Researcher: A tyrosine on one strand of the target meets all three binding loops of the starting nanobody. The target is a CMP/dCMP-type deaminase domain-containing protein from Oikopleura dioica.

Its sequence is: MPPQAAILVRDSPEASEILVDALETVIKNPLGHAALNLVAKAAGMGEYILTGLEVYMYREPCLMCSMALSHSRIKRLFYLKKCGTDGSCGTRESIHTLPALNHRFQVFYGGFEDRRGEKRKAE

The starting binder is: QVQLVESGGGLVQAGGSLRLSCAASGITDPPLAMAWYRQDPGKQRALVARILLNGRASYDDSVKGRFTISRDNAKNTVHLQMNSLKPEDTAVYYCNALAFATLRDYWGQGTQVTVSS

Co-folded model of the target and the binder:
């Protein structure tokens, strides 16, 4: 199974810019999840809060990663593969929609491309 | 094994058009991003256009309005429609794919675009 991957994107009507990317490092550090590594890497480049930015992940984030993305104030998450065991942005939990959290964000999964104007949204 | 195969380069007069194509094979999931880069002699490769899996595209300022990048996720192909070509567009153009699962870049062999005045 390929390692978890995440990228950070600044999107505007004119362009989408990839700012940083990260892979999981869980072999060396059990807490080395890709979303956490992404946030740390962005901070090292001066992006200390990710308000308005988008994250693309290969697999659906677990609870810990989903909470980290929420706390970082991201605008949108895209992931390709659902995670049936611990996915927390649409499968086992939907923390991106929880009213009790101070931040909510949009989530899309599967095919990211808008098929003739349609998008799939994680619920 | 991932392979990128480019086509569509060649010689064209200024004001003309070319369509570059690149097909990716040996991949199991669609690339997170596909892109076209150009390389001038003695310089590093420079991004010309990139398109993400969701269809969002970005362009170098010098080609905005003249070039259009598109992708077909079912075929894992990317195209660059190059209109209103100028002599300064002359370069070797490289296809690039960013694999989603590994975040590895894969590169094509390059195709020459030559725009005569």

How do they fit together?

Modeller: All structures and outcomes here are computed, and only experiments could confirm them. Numbering runs sequentially along each chain, with no antibody scheme. That tyrosine is target Tyr56, contacted by binder Leu32 in CDR1, Asn54 in CDR2 and Phe100 in CDR3. Around it, binder Asp29 and Arg56 form salt bridges, while binder Leu103 rests on a mostly nonpolar patch.

Researcher: What does p.Asp29Tyr + p.Ala101Arg do to the binder?

Modeller: It is predicted to be severely damaging. Binder Asp29 pairs with target Lys81 and hydrogen-bonds to target Tyr58, while the small Ala101 in CDR3 fits against target Pro2 and Tyr58. The mutant cannot be placed reliably, so lost charge pairing and crowding are only plausible causes.

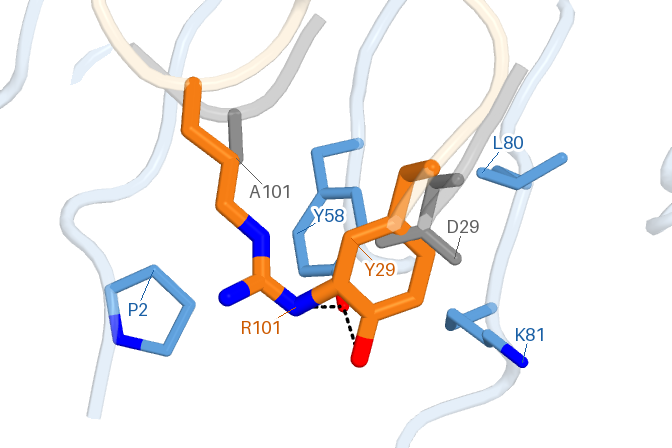
Binder p.Asp29Tyr + p.Ala101Arg near target Pro2, Tyr58 and Lys81, with old side chains gray, new ones orange and target residues blue. Each close-up shows one of several predicted models, with close polar atoms joined by dashes; the text follows the consensus of the predictions, so the two can differ.

Researcher: And p.Leu53Trp + p.Phe100Leu?

Modeller: That ranks worse than the start. In CDR2, Leu53 contacts only target Phe112, whereas tryptophan also reaches Tyr56, Phe78, Tyr79 and Leu80. But binder Phe100 spans target Tyr56, Met57, Tyr58, Leu80 and Phe112, and leucine keeps only Tyr58. Losing that ring may outweigh the gain.

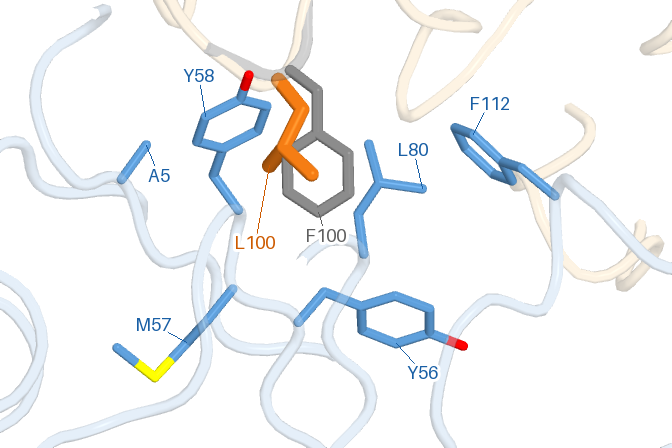
Binder p.Phe100Leu among target Tyr56, Met57, Tyr58, Leu80 and Phe112.

Researcher: What about p.Arg56Leu + p.Leu103Thr?

Modeller: Predicted binding is greatly reduced, with no dependable structure. Leucine cannot replace the salt bridges from CDR2 Arg56 to target Asp11 and Glu54. Threonine is also shorter and more polar than CDR3 Leu103, which covers target Ala5, Asp21, Ala22 and Leu23. Either loss could be responsible.

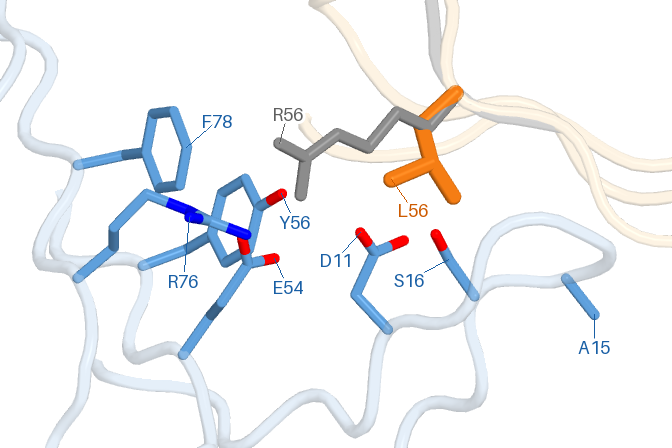
Binder p.Arg56Leu, overlaid on the earlier design's pose, near target Asp11, Glu54 and Arg76.

Researcher: How does p.Pro30Ile + p.Leu53Phe + p.Ala101Ser fare?

Modeller: It is predicted to improve binding and becomes the running best. In CDR1, Pro30 has no stable contact, but isoleucine reaches target Leu80. Binder Phe53 trades target Phe112 for Tyr56, Phe78, Tyr79 and Leu80, while binder Ser101 only grazes the target. Framework Lys64 gains a hydrogen bond to the target Glu14 backbone, though binder Asp29, Leu32 and Asn54 lose some packing. Fuller hydrophobic coverage probably helps, but no replacement is isolated.

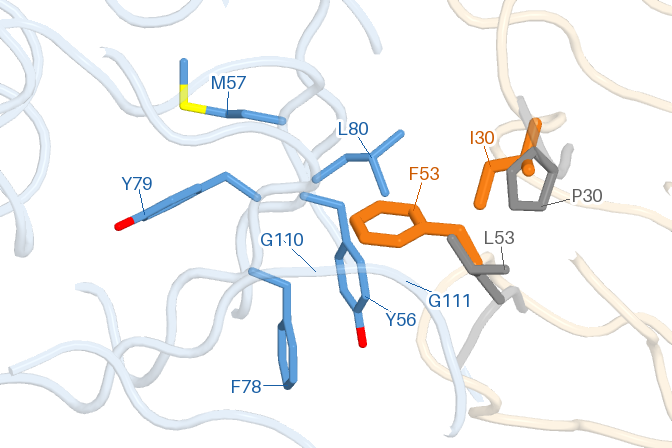
Binder p.Pro30Ile + p.Leu53Phe beside target Tyr56, Phe78, Tyr79 and Leu80.

Researcher: On that background, what of p.Leu32Ile + p.Phe100Met?

Modeller: It ranks far worse. Binder Ile32 meets target Ile7 as leucine does, but binder Met100 keeps target Tyr58 and loses Met57. A flexible chain may substitute poorly for a flat ring, and isoleucine's branching near the backbone could strain CDR1.

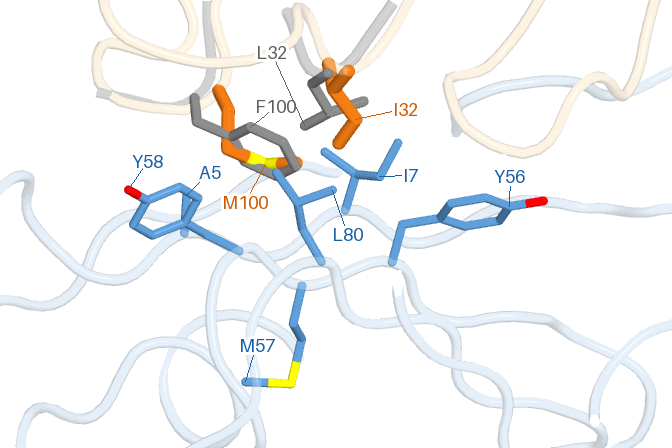
Binder p.Leu32Ile + p.Phe100Met with target Ile7, Met57 and Tyr58.

Researcher: And p.Asp29Leu + p.Asn54Leu + p.Gly55Met?

Modeller: This mutant is predicted to impair binding severely, and its placement is uncertain. It removes binder Asp29's polar links to target Tyr58 and Lys81. In CDR2, it also alters Asn54, against target Phe78, and the flexible Gly55, near target Phe112. The aspartate is again a suspect.

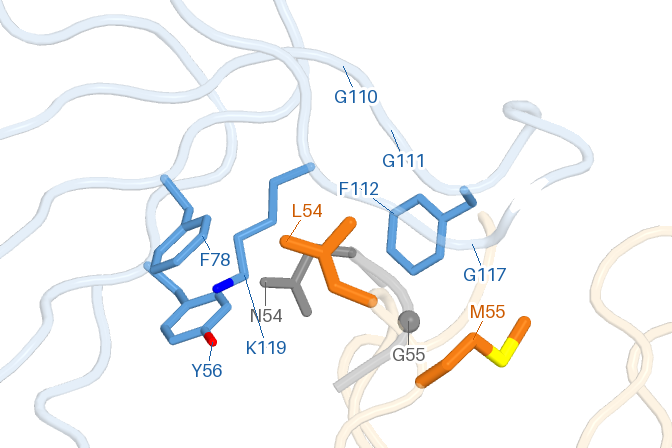
Binder p.Asn54Leu + p.Gly55Met near target Phe78 and Phe112.

Researcher: What happens with p.Phe100Asp + p.Thr102Ser?

Modeller: Predicted binding is sharply reduced. Binder Asp100 makes a backbone hydrogen bond to target Tyr58 but gives up the ring's packing against Met57 and Tyr58. In CDR3, Ser102 skims target Leu23 as threonine does. New contacts elsewhere do not compensate, probably because a charge suits the ring's nonpolar site badly.

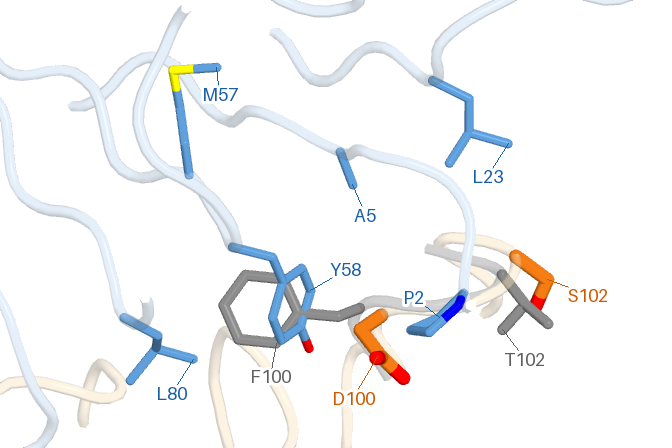
Binder p.Phe100Asp + p.Thr102Ser with target Leu23, Met57 and Tyr58.

Researcher: How about p.Leu32Ile + p.Ser58Asn?

Modeller: It ranks far worse, which the contacts do not explain. Binder Ile32 retains target Ile7, and Asn58 in CDR2 retains target Ala15 while adding packing and a backbone hydrogen bond at Ser16. Both Ile32 mutants fare badly, casting suspicion on that replacement without isolating it.

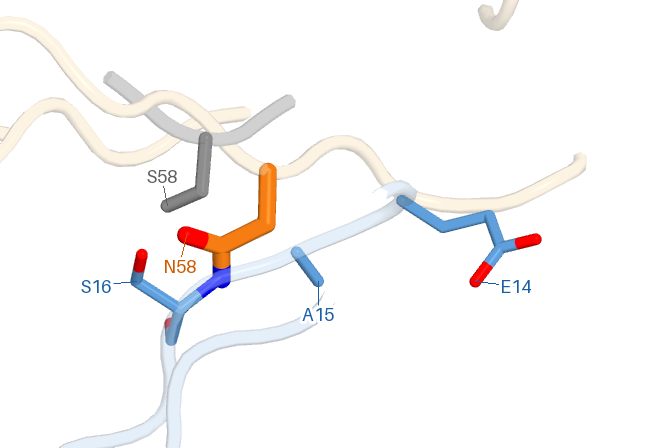
Binder p.Ser58Asn beside target Glu14, Ala15 and Ser16.

Researcher: And p.Arg50Met + p.Asn54Trp?

Modeller: That is predicted to be damaging. Binder Trp54 extends beyond target Phe78 to Phe108, Tyr109, Gly110, Lys119 and Arg120. Meanwhile, CDR2 Arg50 lies against target Ile18, a contact methionine loses. That loss, or the cost of accommodating tryptophan, may outweigh the larger footprint.

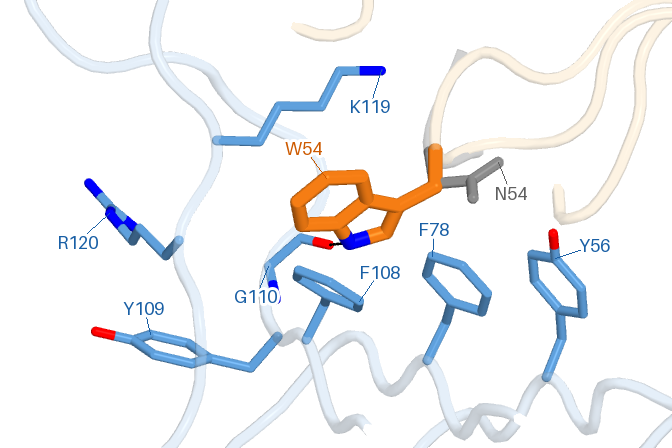
Binder p.Asn54Trp among target Phe78, Phe108, Tyr109, Lys119 and Arg120.

Researcher: What about p.Arg50His + p.Asn54Trp + p.Arg56Gly?

Modeller: Predicted binding is greatly reduced, and no trustworthy arrangement emerges. Besides changing binder Arg50 and Asn54 again, it removes the salt bridges to target Asp11 and Glu54. The steeper fall fits a role for binder Arg56, though histidine could contribute.

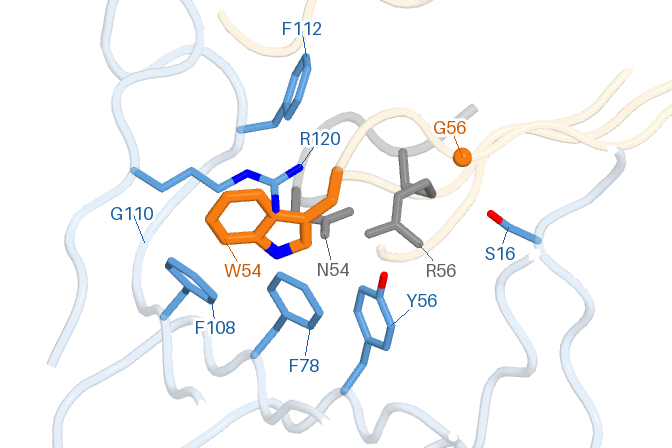
Binder p.Asn54Trp + p.Arg56Gly near target Tyr56, Phe78 and Phe108.

Researcher: How does p.Gly55Tyr + p.Ser101Leu compare?

Modeller: It is predicted to be tolerated, ranking about the same, and is not carried forward. Binder Tyr55 only brushes target Gly111 and Glu113, much as glycine brushes Phe112. Binder Leu101 firms up a faint contact with target Pro3. Both positions seem peripheral.

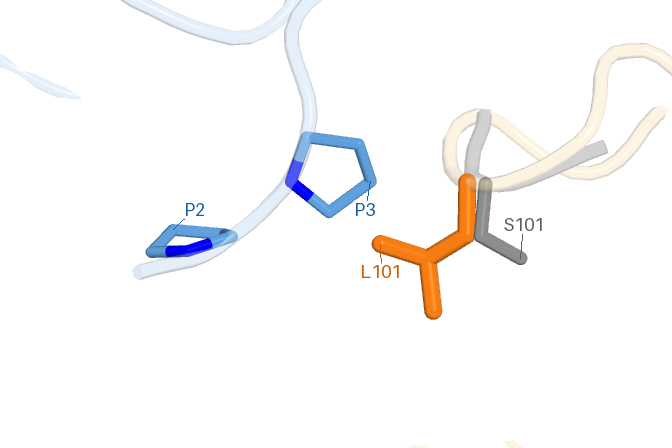
Binder p.Ser101Leu beside target Pro2 and Pro3.

Researcher: And p.Leu52Tyr + p.Tyr59Glu?

Modeller: This pair is predicted to be advantageous, and both CDR2 replacements enter the running best. Binder Tyr52 keeps leucine's contact with target Tyr56, reaches Val9 and hydrogen-bonds to Ser16. Binder position 59 hardly meets target Glu14 either way, and nearby contacts shift. The new tyrosine looks the likelier contributor, offering both a ring for packing and a polar tip.

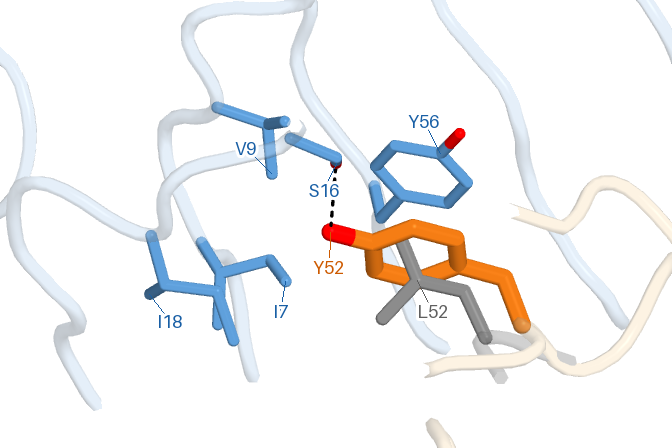
Binder p.Leu52Tyr with target Val9, Ser16 and Tyr56.

Researcher: From there, what does p.Phe53Tyr + p.Gly55Leu + p.Leu103Tyr do?

Modeller: It ranks far worse, with no reliable bound structure. Binder Phe53 nestles among target Tyr56, Phe78, Tyr79, Leu80 and Gly110, where a hydroxyl may be unwelcome. Tyrosine could also overfill binder Leu103's patch around target Ala5 and Ala22. Binder position 55 has already accepted bulk, making it less suspect.

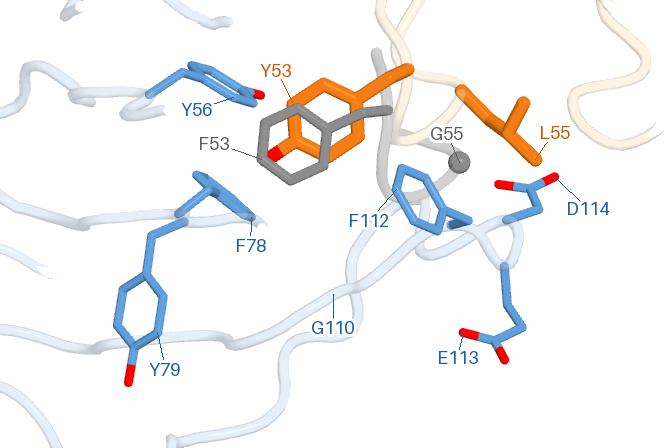
Binder p.Phe53Tyr + p.Gly55Leu near target Tyr56, Phe78 and Phe112.

Researcher: What of p.Glu59Asn + p.Phe100Leu?

Modeller: It is predicted to impair binding greatly. Binder Leu100 keeps target Tyr58 and finds Pro2 but loses Met57 and Leu80, while binder Asn59 gives up only a marginal contact. Binder Asp29, Ile30 and Phe53 also lose packing, suggesting that the ring helps seat the other loops.

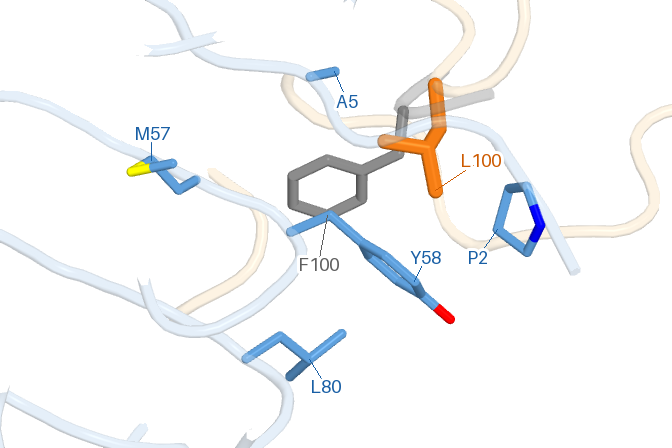
Binder p.Phe100Leu with target Pro2, Met57, Tyr58 and Leu80.

Researcher: And p.Ile30Leu + p.Thr102Ile?

Modeller: Predicted binding is much reduced. Binder Leu30 scarcely reaches target Leu80, against which isoleucine sits firmly, and the salt bridge from binder Asp29 to target Lys81 disappears. Binder position 102 still just skims target Leu23. Side-chain shape at position 30 may therefore help position CDR1.

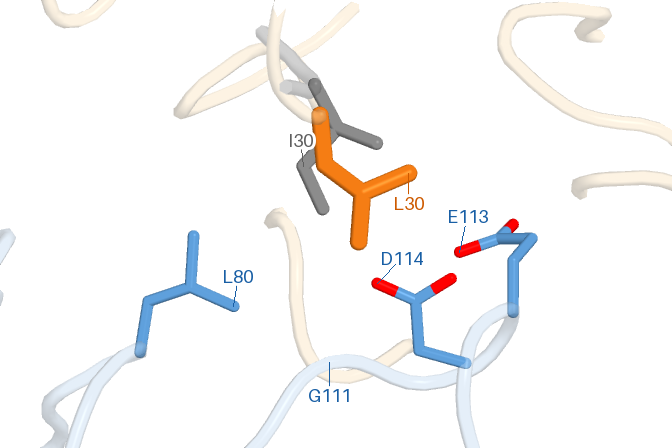
Binder p.Ile30Leu near target Leu80 and Gly111.

Researcher: How does p.Tyr52Val + p.Phe100Tyr fare?

Modeller: It is predicted to be highly damaging, and the mutant's contacts are uncertain. Valine lacks the reach and hydroxyl that binder Tyr52 offers target Val9 and Ser16. Binder Tyr100 might also bury a hydroxyl near target Met57 and Leu80. The effects cannot be separated.

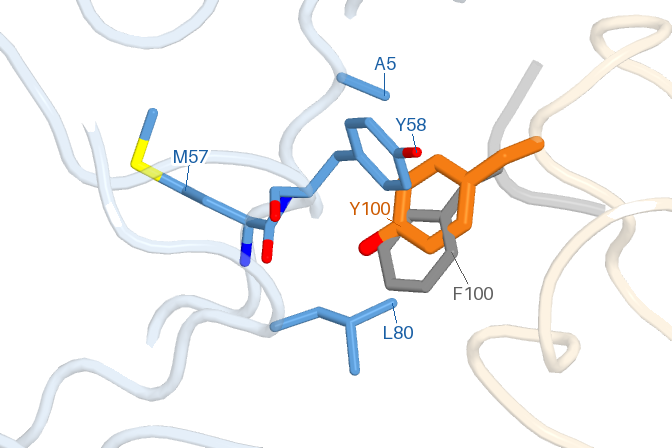
Binder p.Phe100Tyr, overlaid on the earlier design's pose, near target Met57, Tyr58 and Leu80.

Researcher: What about p.Glu59Tyr + p.Thr102Asp?

Modeller: Predicted binding is improved, making this the running best. Direct contacts say little about why: the restored binder Tyr59 has no steady partner, and binder Asp102, like threonine, only grazes target Leu23. Binder Ser58 and framework Asn73 gain contacts with target Ser16 and Glu113 respectively, while binder Phe53 loses a backbone hydrogen bond to target Phe112. The benefit may be indirect.

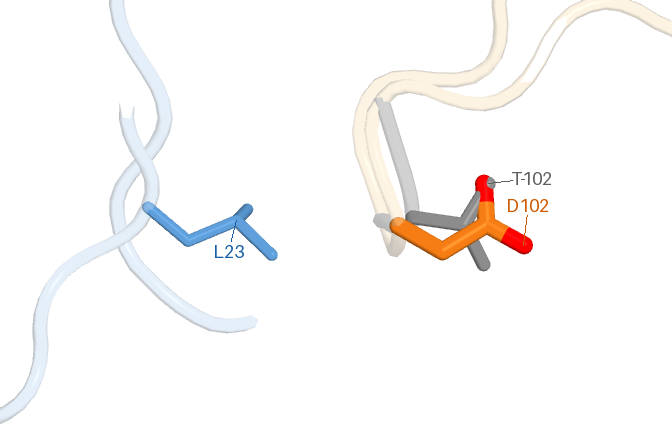
Binder p.Thr102Asp beside target Leu23.

Researcher: And p.Tyr52Phe + p.Asn54Gly?

Modeller: It ranks worse. Binder Phe52 adds packing with target Ile7 and Ile18 but cannot hydrogen-bond to Ser16. Binder Gly54 swaps asparagine's contact with target Lys119 for a backbone hydrogen bond to Arg120. The missing hydroxyl or a looser loop could account for the drop.

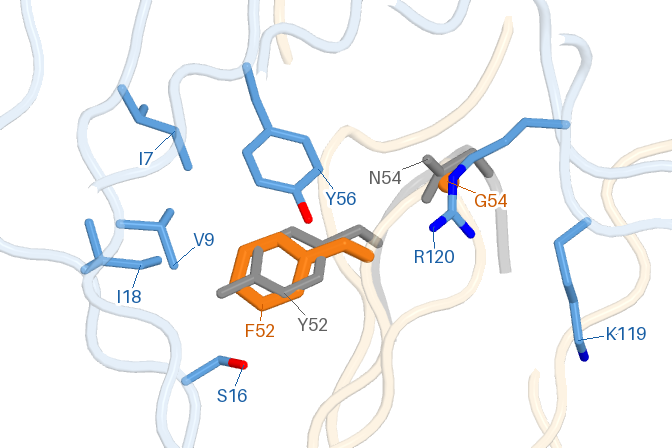
Binder p.Tyr52Phe + p.Asn54Gly with target Ser16, Tyr56, Lys119 and Arg120.

Researcher: Which design is best overall?

Modeller: The one carrying p.Pro30Ile + p.Leu52Tyr + p.Leu53Phe + p.Ala101Ser + p.Thr102Asp. It ranks far better than the start, and its interface is predicted with confidence.

Its sequence is: QVQLVESGGGLVQAGGSLRLSCAASGITDIPLAMAWYRQDPGKQRALVARIYFNGRASYDDSVKGRFTISRDNAKNTVHLQMNSLKPEDTAVYYCNALAFSDLRDYWGQGTQVTVSS

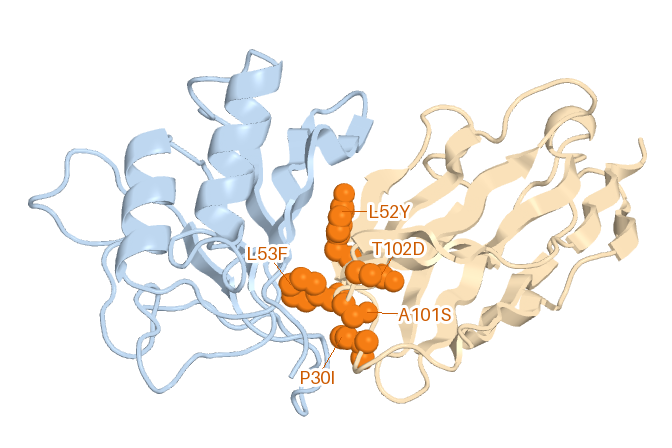
The whole final complex, with the target pale blue, the binder pale orange and side chains that differ from the start as orange spheres.

Researcher: So what does this target want from a binder?

Modeller: The predictions favor an aromatic center: binder Phe100 against target Met57, Tyr58 and Leu80, binder Phe53 against target Tyr56, Phe78 and Tyr79, and binder Tyr52 with its hydroxyl toward target Ser16. Around it they favor aliphatic side chains, with binder Ile30 on target Leu80, Leu32 on target Ile7, and Leu103 on the patch around target Ala22. They also favor keeping the charge pairs, binder Asp29 with target Lys81 and binder Arg56 with target Asp11 and Glu54. Binder positions 55, 59, 101 and 102 allow some variation.

They argue against replacing binder Phe100, removing those charges, treating leucine and isoleucine as interchangeable, or adding bulk merely to gain contacts. Because every mutant combines replacements, each single-position preference remains an inference.